Fitting a minibinder to a stress-response A/B barrel protein

The site on this target, a bacterial stress-response A/B barrel domain-containing protein, poses a problem of mixed chemistry. Oily side chains lie among histidines, positively charged groups and exposed backbone, spread over helices, strands and loops. A binder has to cover the nonpolar surface while repaying each polar group for the water it displaces.

Target sequence: MIRHIVLLTWTDDATDEQKAAVAKHLGELPAVIPQLRRYDLGSDLGLAAAGNSDFAIVAEFDSVADYEVYRDHPQHHAVINEHIVPIKAGRAAIQYEF

Starting binder, 65 residues: QWSERERRKARRQLDNLERSALRDQGLSPEAAAMIYAAYRALENEAPQEEVERLLMEITREFANV

Co-folded model of the target and the binder:
Amino acid sequence: MIRHIVLLTWTDDATDEQKAAVAKHLGELPAVIPQLRRYDLGSDLGLAAAGNSDFAIVAEFDSVADYEVYRDHPQHHAVINEHIVPIKAGRAAIQYEF
Amino acid sequence: QWSERERRKARRQLDNLERSALRDQGLSPEAAAMIYAAYRALENEAPQEEVERLLMEITREFANV
Repeated sequence: MIRHIVLLTWTDDATDEQKAAVAKHLGELPAVIPQLRRYDLGSDLGLAAAGNSDFAIVAEFDSVADYEVYRDHPQHHAVINEHIVPIKAGRAAIQYEF
Repeated sequence: QWSERERRKARRQLDNLERSALRDQGLSPEAAAMIYAAYRALENEAPQEEVERLLMEITREFANV
């Protein structure tokens, strides 16, 4: 299986409504992307004094080909460009086999 | 071929992609080349499908989540 993890940092001026829209619209993707075997989303709890990212995406796929369907899916790109890109200050990502 | 509204939306999307990349780690030569190609396609009134493909590739390579 493939696990895909993304950590995002928001701009200082990102509003709570903008951040909530990210979680909402990403959360709609499992209904239209059946290749998503697991899709966990969450905001950082603020337990560290510094250095943490603000938001996490954890996704699992049966294969690299299934991950590529998600990567290139038009509805995924719409969420990225309409909701994430306008408020994103940082991104780190990894895909690994497990 | 495509409406002024659709061209403005594509331009805003491209502006947002460029700005987001600059906030993160700046524009690599690869990201800059792809973004400039998309800006030139808009300036040259390229077909809508060509501009949308370029925007999709930039999103895939540099903004994917």

All structures and outcomes here come from computation, with none measured by experiment. The binder meets the target through its first helix, its third helix and a short C-terminal tail. Every swap is made in the binder, and each variant is compared with the parent sequence, meaning the best design up to that point.

1. Is predicted binding up, down or flat after T59→I, in the third helix? Down. The threonine rests against the target's H77 and I80 and forms a hydrogen bond with N81. Isoleucine keeps the packing but has no hydroxyl for that bond, and a new contact between the binder's V65 and the target's H76 does not compensate. The position seems to need a polar group as well as carbon, and T59 stays.

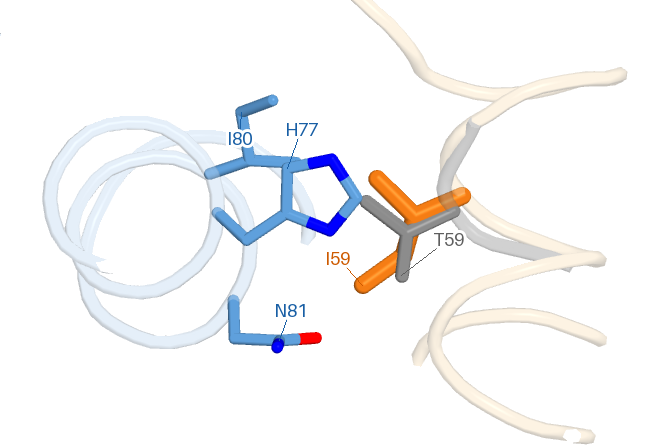
T59→I beside the target's H77, I80 and N81, with the old side chain in gray, the new one in orange and target residues in blue. Here and below, any dashes link polar atoms that lie close in one sampled model; the text goes by what most predictions agree on, which may be fewer bonds.

2. Is L17→Q, in the first helix, predicted to help or harm the complex? Neither; it is roughly neutral. Leucine leans on the target's V85. Glutamine still reaches that valine and adds a hydrogen bond to the target's N81, but the bond may only offset the loss of a more hydrophobic partner for V85. The parent sequence keeps L17.

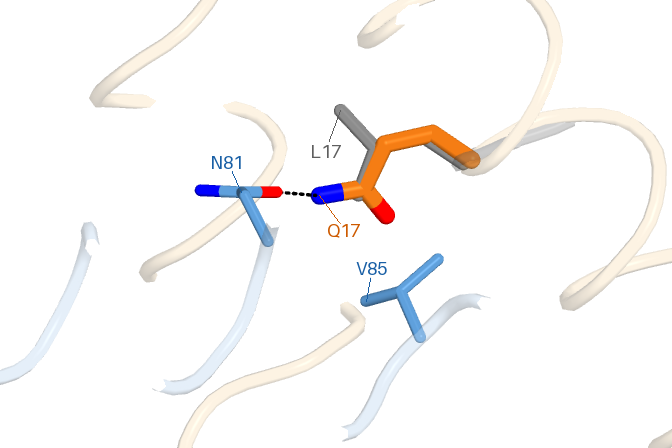
L17→Q with the target's N81 and V85.

3. Does A63→F, in the tail, sacrifice predicted binding strength? No, strength improves. Alanine only grazes the target's I80, V85 and R91, whereas phenylalanine settles against V85 and K88. A broad ring can cover both a valine and the hydrocarbon stem of a lysine, which probably accounts for the gain. F63 joins the parent sequence.

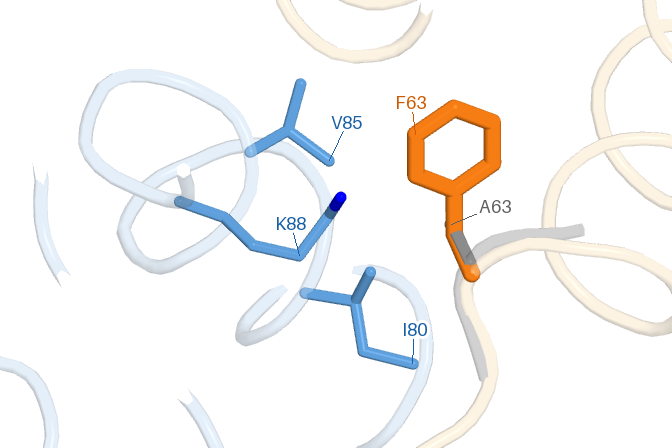
A63→F with the target's I80, V85 and K88.

4. Should we expect the tail swaps F63→I and N64→W together to leave binding intact, or change it? Change it, and greatly for the worse. In the parent sequence, F63 covers the target's V85 and K88, while N64 lies against R71 and hydrogen-bonds to R91 through its own backbone. The variant cannot be placed reliably on the target, so it has no new contacts to read. Losing the ring, crowding in a tryptophan, or both could be responsible, and neither swap is kept.

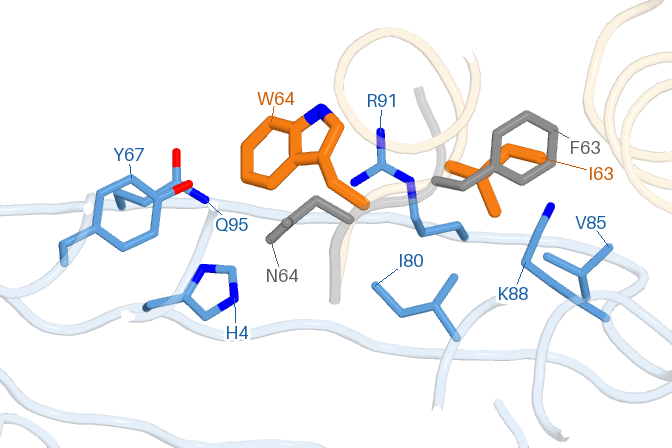
F63→I and N64→W with the target's H4, Y67, I80, V85, K88, R91 and Q95.

5. Judge the variant with M56→A in the third helix and N64→I in the tail: does computed binding drop? No, it holds about steady. Shortening the methionine gives up most of its contact with the target's H77. Isoleucine at 64 preserves the R71 contact and the backbone bond to R91, and also reaches the target's H76. A loss and a gain may cancel, or both may be small. The parent sequence is unchanged.

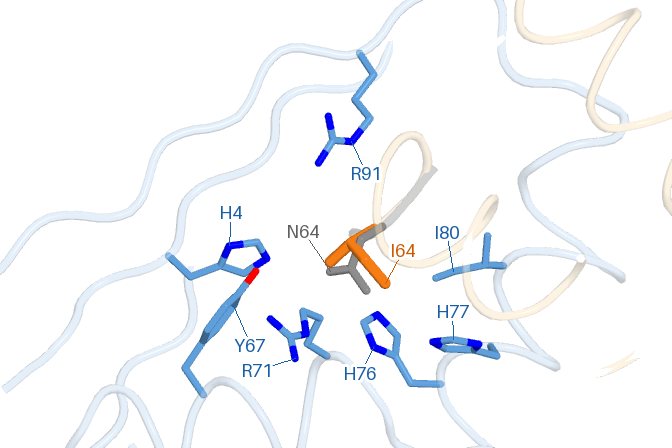
N64→I with the target's H4, Y67, R71, H76, H77, I80 and R91.

6. Which bin does Q13→Y, in the first helix, belong in: predicted stronger binder, weaker binder or no change? A much weaker binder. Glutamine sits against the target's N81, and tyrosine keeps that contact while adding a hydrogen bond to it. The contacts therefore do not explain the fall, although a large, rigid ring may be awkward to accommodate here. Q13 is retained.

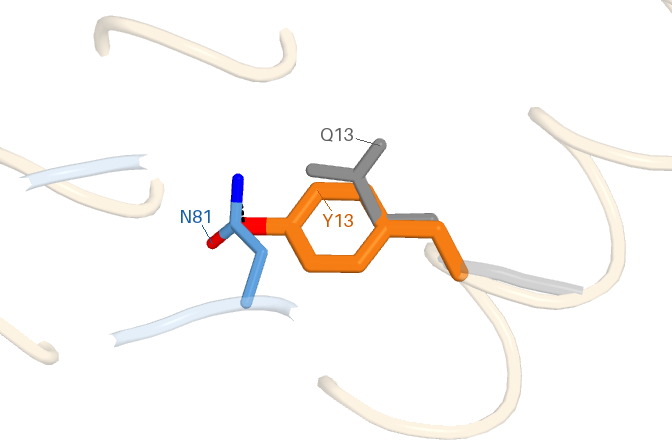
Q13→Y with the target's N81.

7. Does modelled binding go up, go down or stay flat after S20→T, in the first helix? It goes down. Serine hydrogen-bonds to the target's K88. Threonine touches V85 and K88, but its hydrogen bond goes to the backbone of V85 instead. The extra methyl group appears to steer the hydroxyl away from a better partner, so S20 remains.

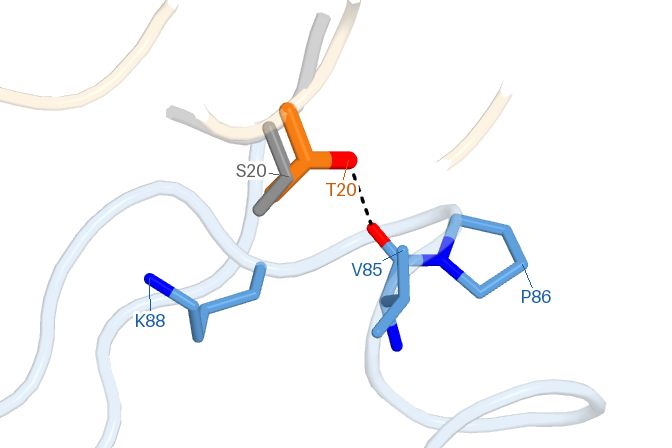
S20→T with the target's V85, P86 and K88.

8. Is N16→L, in the first helix, harmful or helpful to the modelled complex? Harmful. Asparagine and leucine alike only brush the target's V85, so the contacts offer no clear cause. The leucine adds hydrophobic surface without finding much to bury it against, and it is not carried forward.

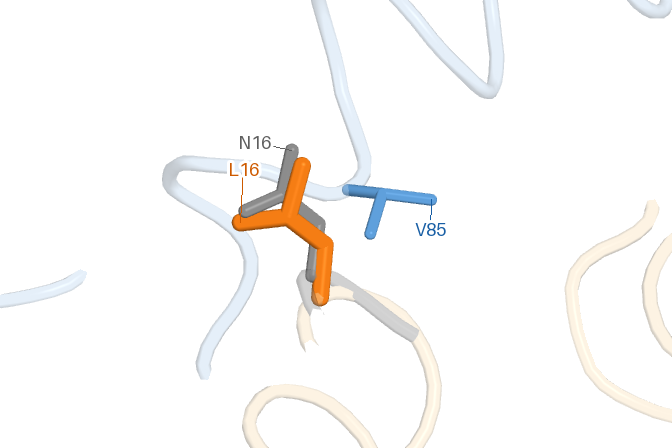
N16→L with the target's V85.

9. With F63 now in the parent sequence, does L17→Q cost any predicted strength? No, strength improves. Glutamine again hydrogen-bonds to the target's N81, this time giving up the V85 contact. The binder's F63 also loses touch with K88, as does its V65 with the target's I84. The same swap was neutral in variant 2, so context seems to matter: with phenylalanine covering V85, position 17 may be more useful as a polar partner for N81. Q17 enters the parent sequence.

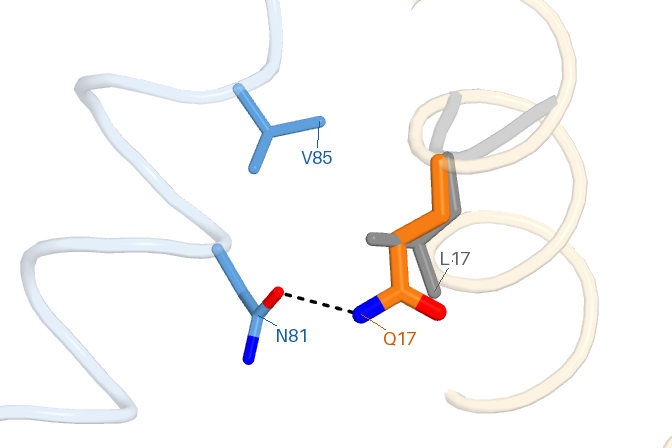
L17→Q with the target's N81 and V85.

10. Should we expect F63→M to leave binding to the target intact, or change it? Change it, for the worse. Methionine meets the target's V85 just as phenylalanine does, and the binder's V65 regains contact with I84. Hydrophobicity alone is apparently not enough, and a flexible chain probably covers the valine less well than a flat, rigid ring. F63 stays.

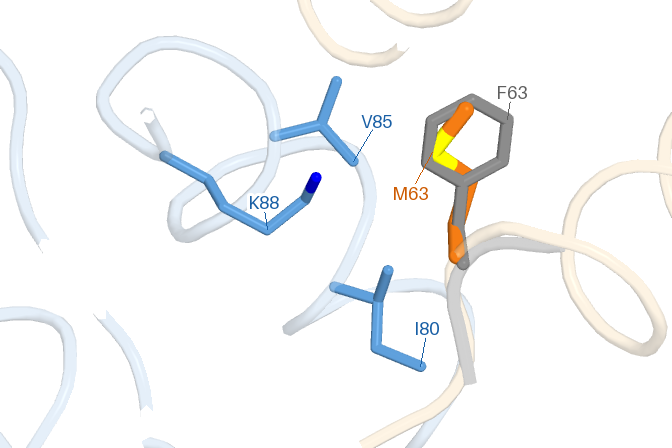
F63→M with the target's I80, V85 and K88.

11. Take the N64→D variant: does predicted binding drop? No, it holds roughly steady. In the current parent sequence, N64 hydrogen-bonds to the target's Y67, touches R71 and bonds to R91 through its backbone. Aspartate keeps both bonds but loses the R71 contact, and its negative charge forms no salt bridge with either arginine. The swap is not adopted.

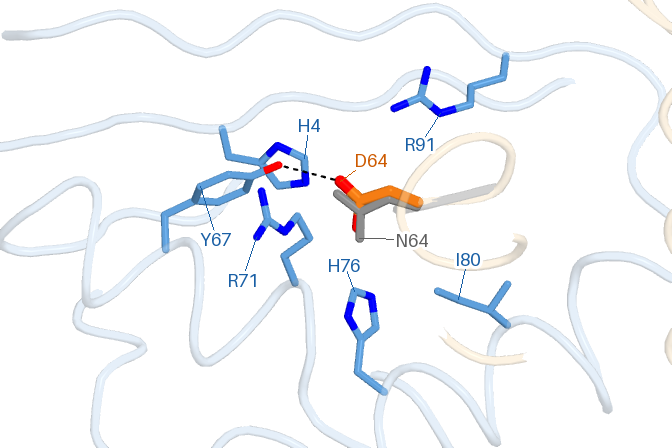
N64→D with the target's H4, Y67, R71, H76, I80 and R91.

12. Is N64→T predicted to give a stronger binder, a weaker binder or no change? No real change. Threonine loses the contacts with the target's Y67 and R71 but keeps the backbone bond to R91. Elsewhere, the binder's F63 regains K88 and its V65 regains I84. Asparagine, isoleucine, aspartate and threonine all make the R91 bond, which suggests that the main chain matters more here than the side chain. N64 stays.

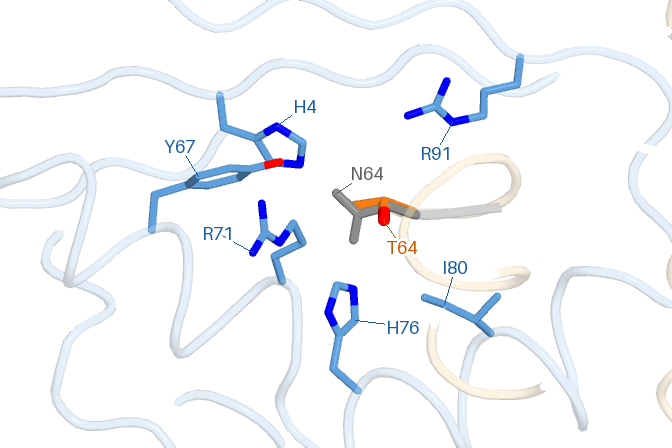
N64→T with the target's H4, Y67, R71, H76, I80 and R91.

13. After R60→A, in the third helix, is computed binding up, down or flat? Essentially flat. The binder's arginine lies against the target's R71, bringing like charges close together. Alanine removes that pairing and still touches R71, while the binder's V65 picks up I84. Water may already screen the repulsion, or the relief may be balanced by a smaller contact surface. The parent sequence keeps R60.

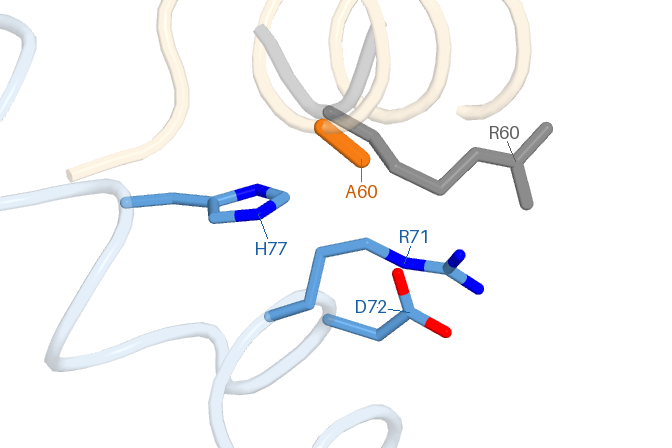
R60→A with the target's R71, D72 and H77.

14. Are R23→A in the first helix and R60→W in the third, taken together, predicted to help or harm the complex? To harm it, severely. R23 lies against the target's T11 and hydrogen-bonds to the backbone of V85 and K88, whereas alanine merely skims A89. Tryptophan at 60 touches the target's R71 and H77, and the binder's S20, F63 and V65 add contacts, without rescuing the variant. Losing the arginine's grip on the loop backbone is the likelier cause, though the tryptophan cannot be cleared. Both swaps are dropped.

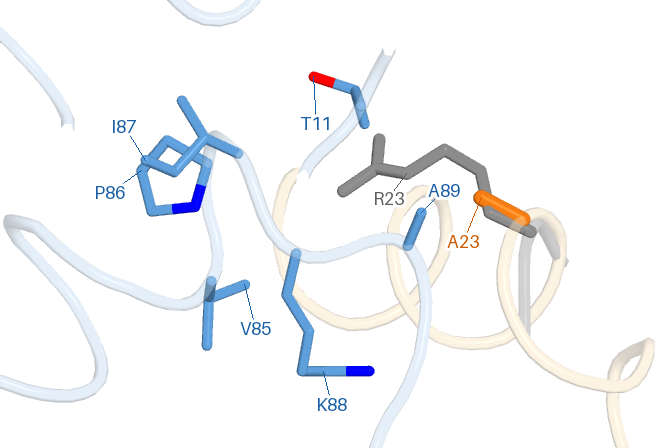
R23→A with the target's T11, V85, P86, I87, K88 and A89.

15. Does combining S20→T with F63→I sacrifice modelled binding strength? Yes, a great deal of it. As in variant 7, threonine trades the serine's bond with the target's K88 for one with the V85 backbone. Isoleucine at 63 touches I80 as well as V85, but lacks the ring's broad face. S20→T was unfavorable alone in an earlier parent sequence, and both swaps may contribute here, in unknown shares. Neither is kept.

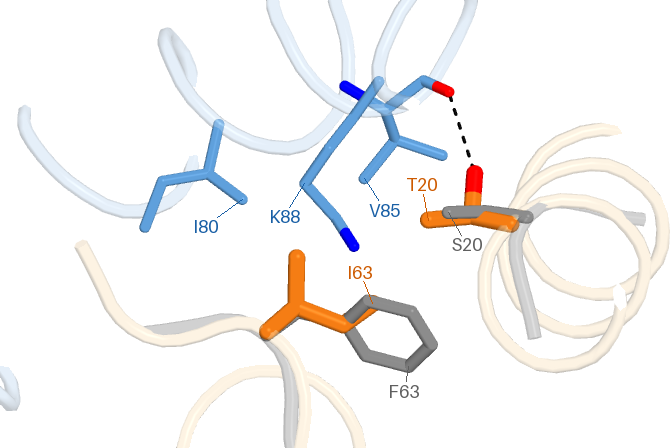
S20→T and F63→I with the target's I80, V85 and K88.

16. Should we expect A31→M in the second helix, together with M56→F in the third, to leave binding intact or change it? Change it, for the better. Position 31 makes no lasting contact with the target as either residue. Phenylalanine at 56 keeps the methionine's contact with the target's H77 and extends to D72, and the binder's S20 gains a bond to the K88 backbone. An aromatic ring against histidine is a plausible source of the gain, but the swaps are not tested separately. Both pass into the parent sequence.

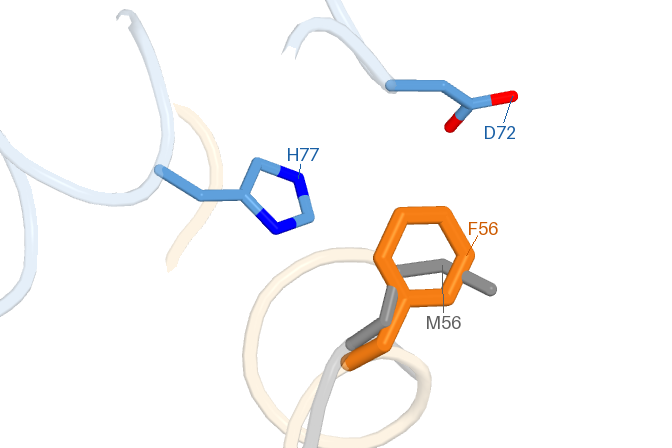
M56→F with the target's D72 and H77.

17. Judge the F63→D variant: does predicted binding drop? Yes, it drops sharply. Phenylalanine in this parent sequence covers the target's V85 and K88. Aspartate still touches V85 and forms a salt bridge with K88, but that lysine already pairs with the binder's D24. Placing a charge against valine, with the ring gone, probably costs far more than another ion pair returns. F63 stays.

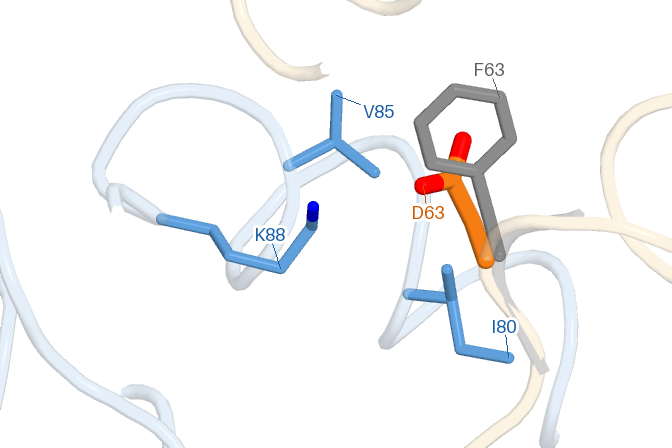
F63→D with the target's I80, V85 and K88.

18. Sort N16→L in the first helix plus I35→F in the second: predicted stronger binder, weaker binder or no change? No appreciable change. Position 16 stays at the fringe of the target's V85 and P86, position 35 has no stable target contact before or after, and the binder's Q17 now touches V85. N16→L was harmful in variant 8, and the contacts do not establish whether I35→F or the altered parent sequence makes the difference. Neither swap is adopted.

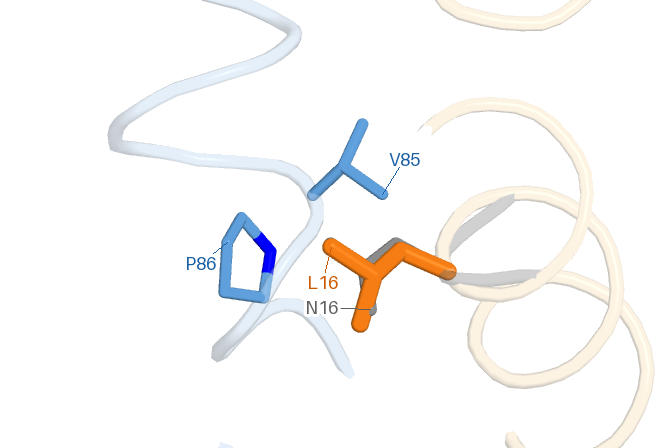
N16→L with the target's V85 and P86.

The best design overall is variant 16, which carries L17→Q, A31→M, M56→F and A63→F. It is predicted to bind far better than the starting design, and its interface is modelled with confidence.

Final binder: QWSERERRKARRQLDNQERSALRDQGLSPEMAAMIYAAYRALENEAPQEEVERLLFEITREFFNV

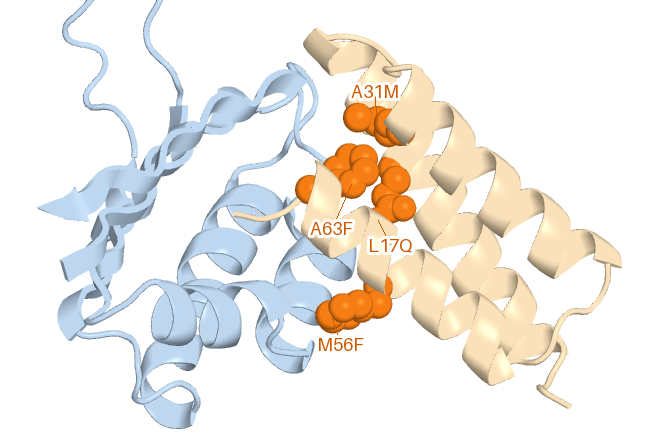
The final complex, with the target in pale blue, the binder in pale orange and side chains that differ from the start as orange spheres.

For this target, the predictions favor aromatic cover beside well-placed polar groups. Binder position 63 does best with phenylalanine over the target's V85 and K88. Phenylalanine also appears to suit position 56, against D72 and H77, though that evidence is shared with A31→M. The target's N81 is best served by a threonine hydroxyl at 59, by glutamine rather than tyrosine at 13 and, once F63 is present, by glutamine at 17.

Along the target's V85–K88 loop, the models favor a small serine at binder position 20 and, on the evidence of a paired swap, an arginine at 23 to hold the backbone. The binder's D24 pairs with K88 and bonds to the R91 backbone. Its V65 nestles among the target's V6, L8, I57 and I80, with backbone bonds to H4 and Y70. D24 and V65 are never varied, so their importance is inferred from contacts alone.

Binder positions 60 and 64 look more forgiving, although tryptophan at either appears only in variants that fare very poorly. The predictions argue against a charge or a nonaromatic replacement at 63, a large ring at 13, an extra methyl at 20 and removal of the hydroxyl at 59, and they show no reward for leucine at 16.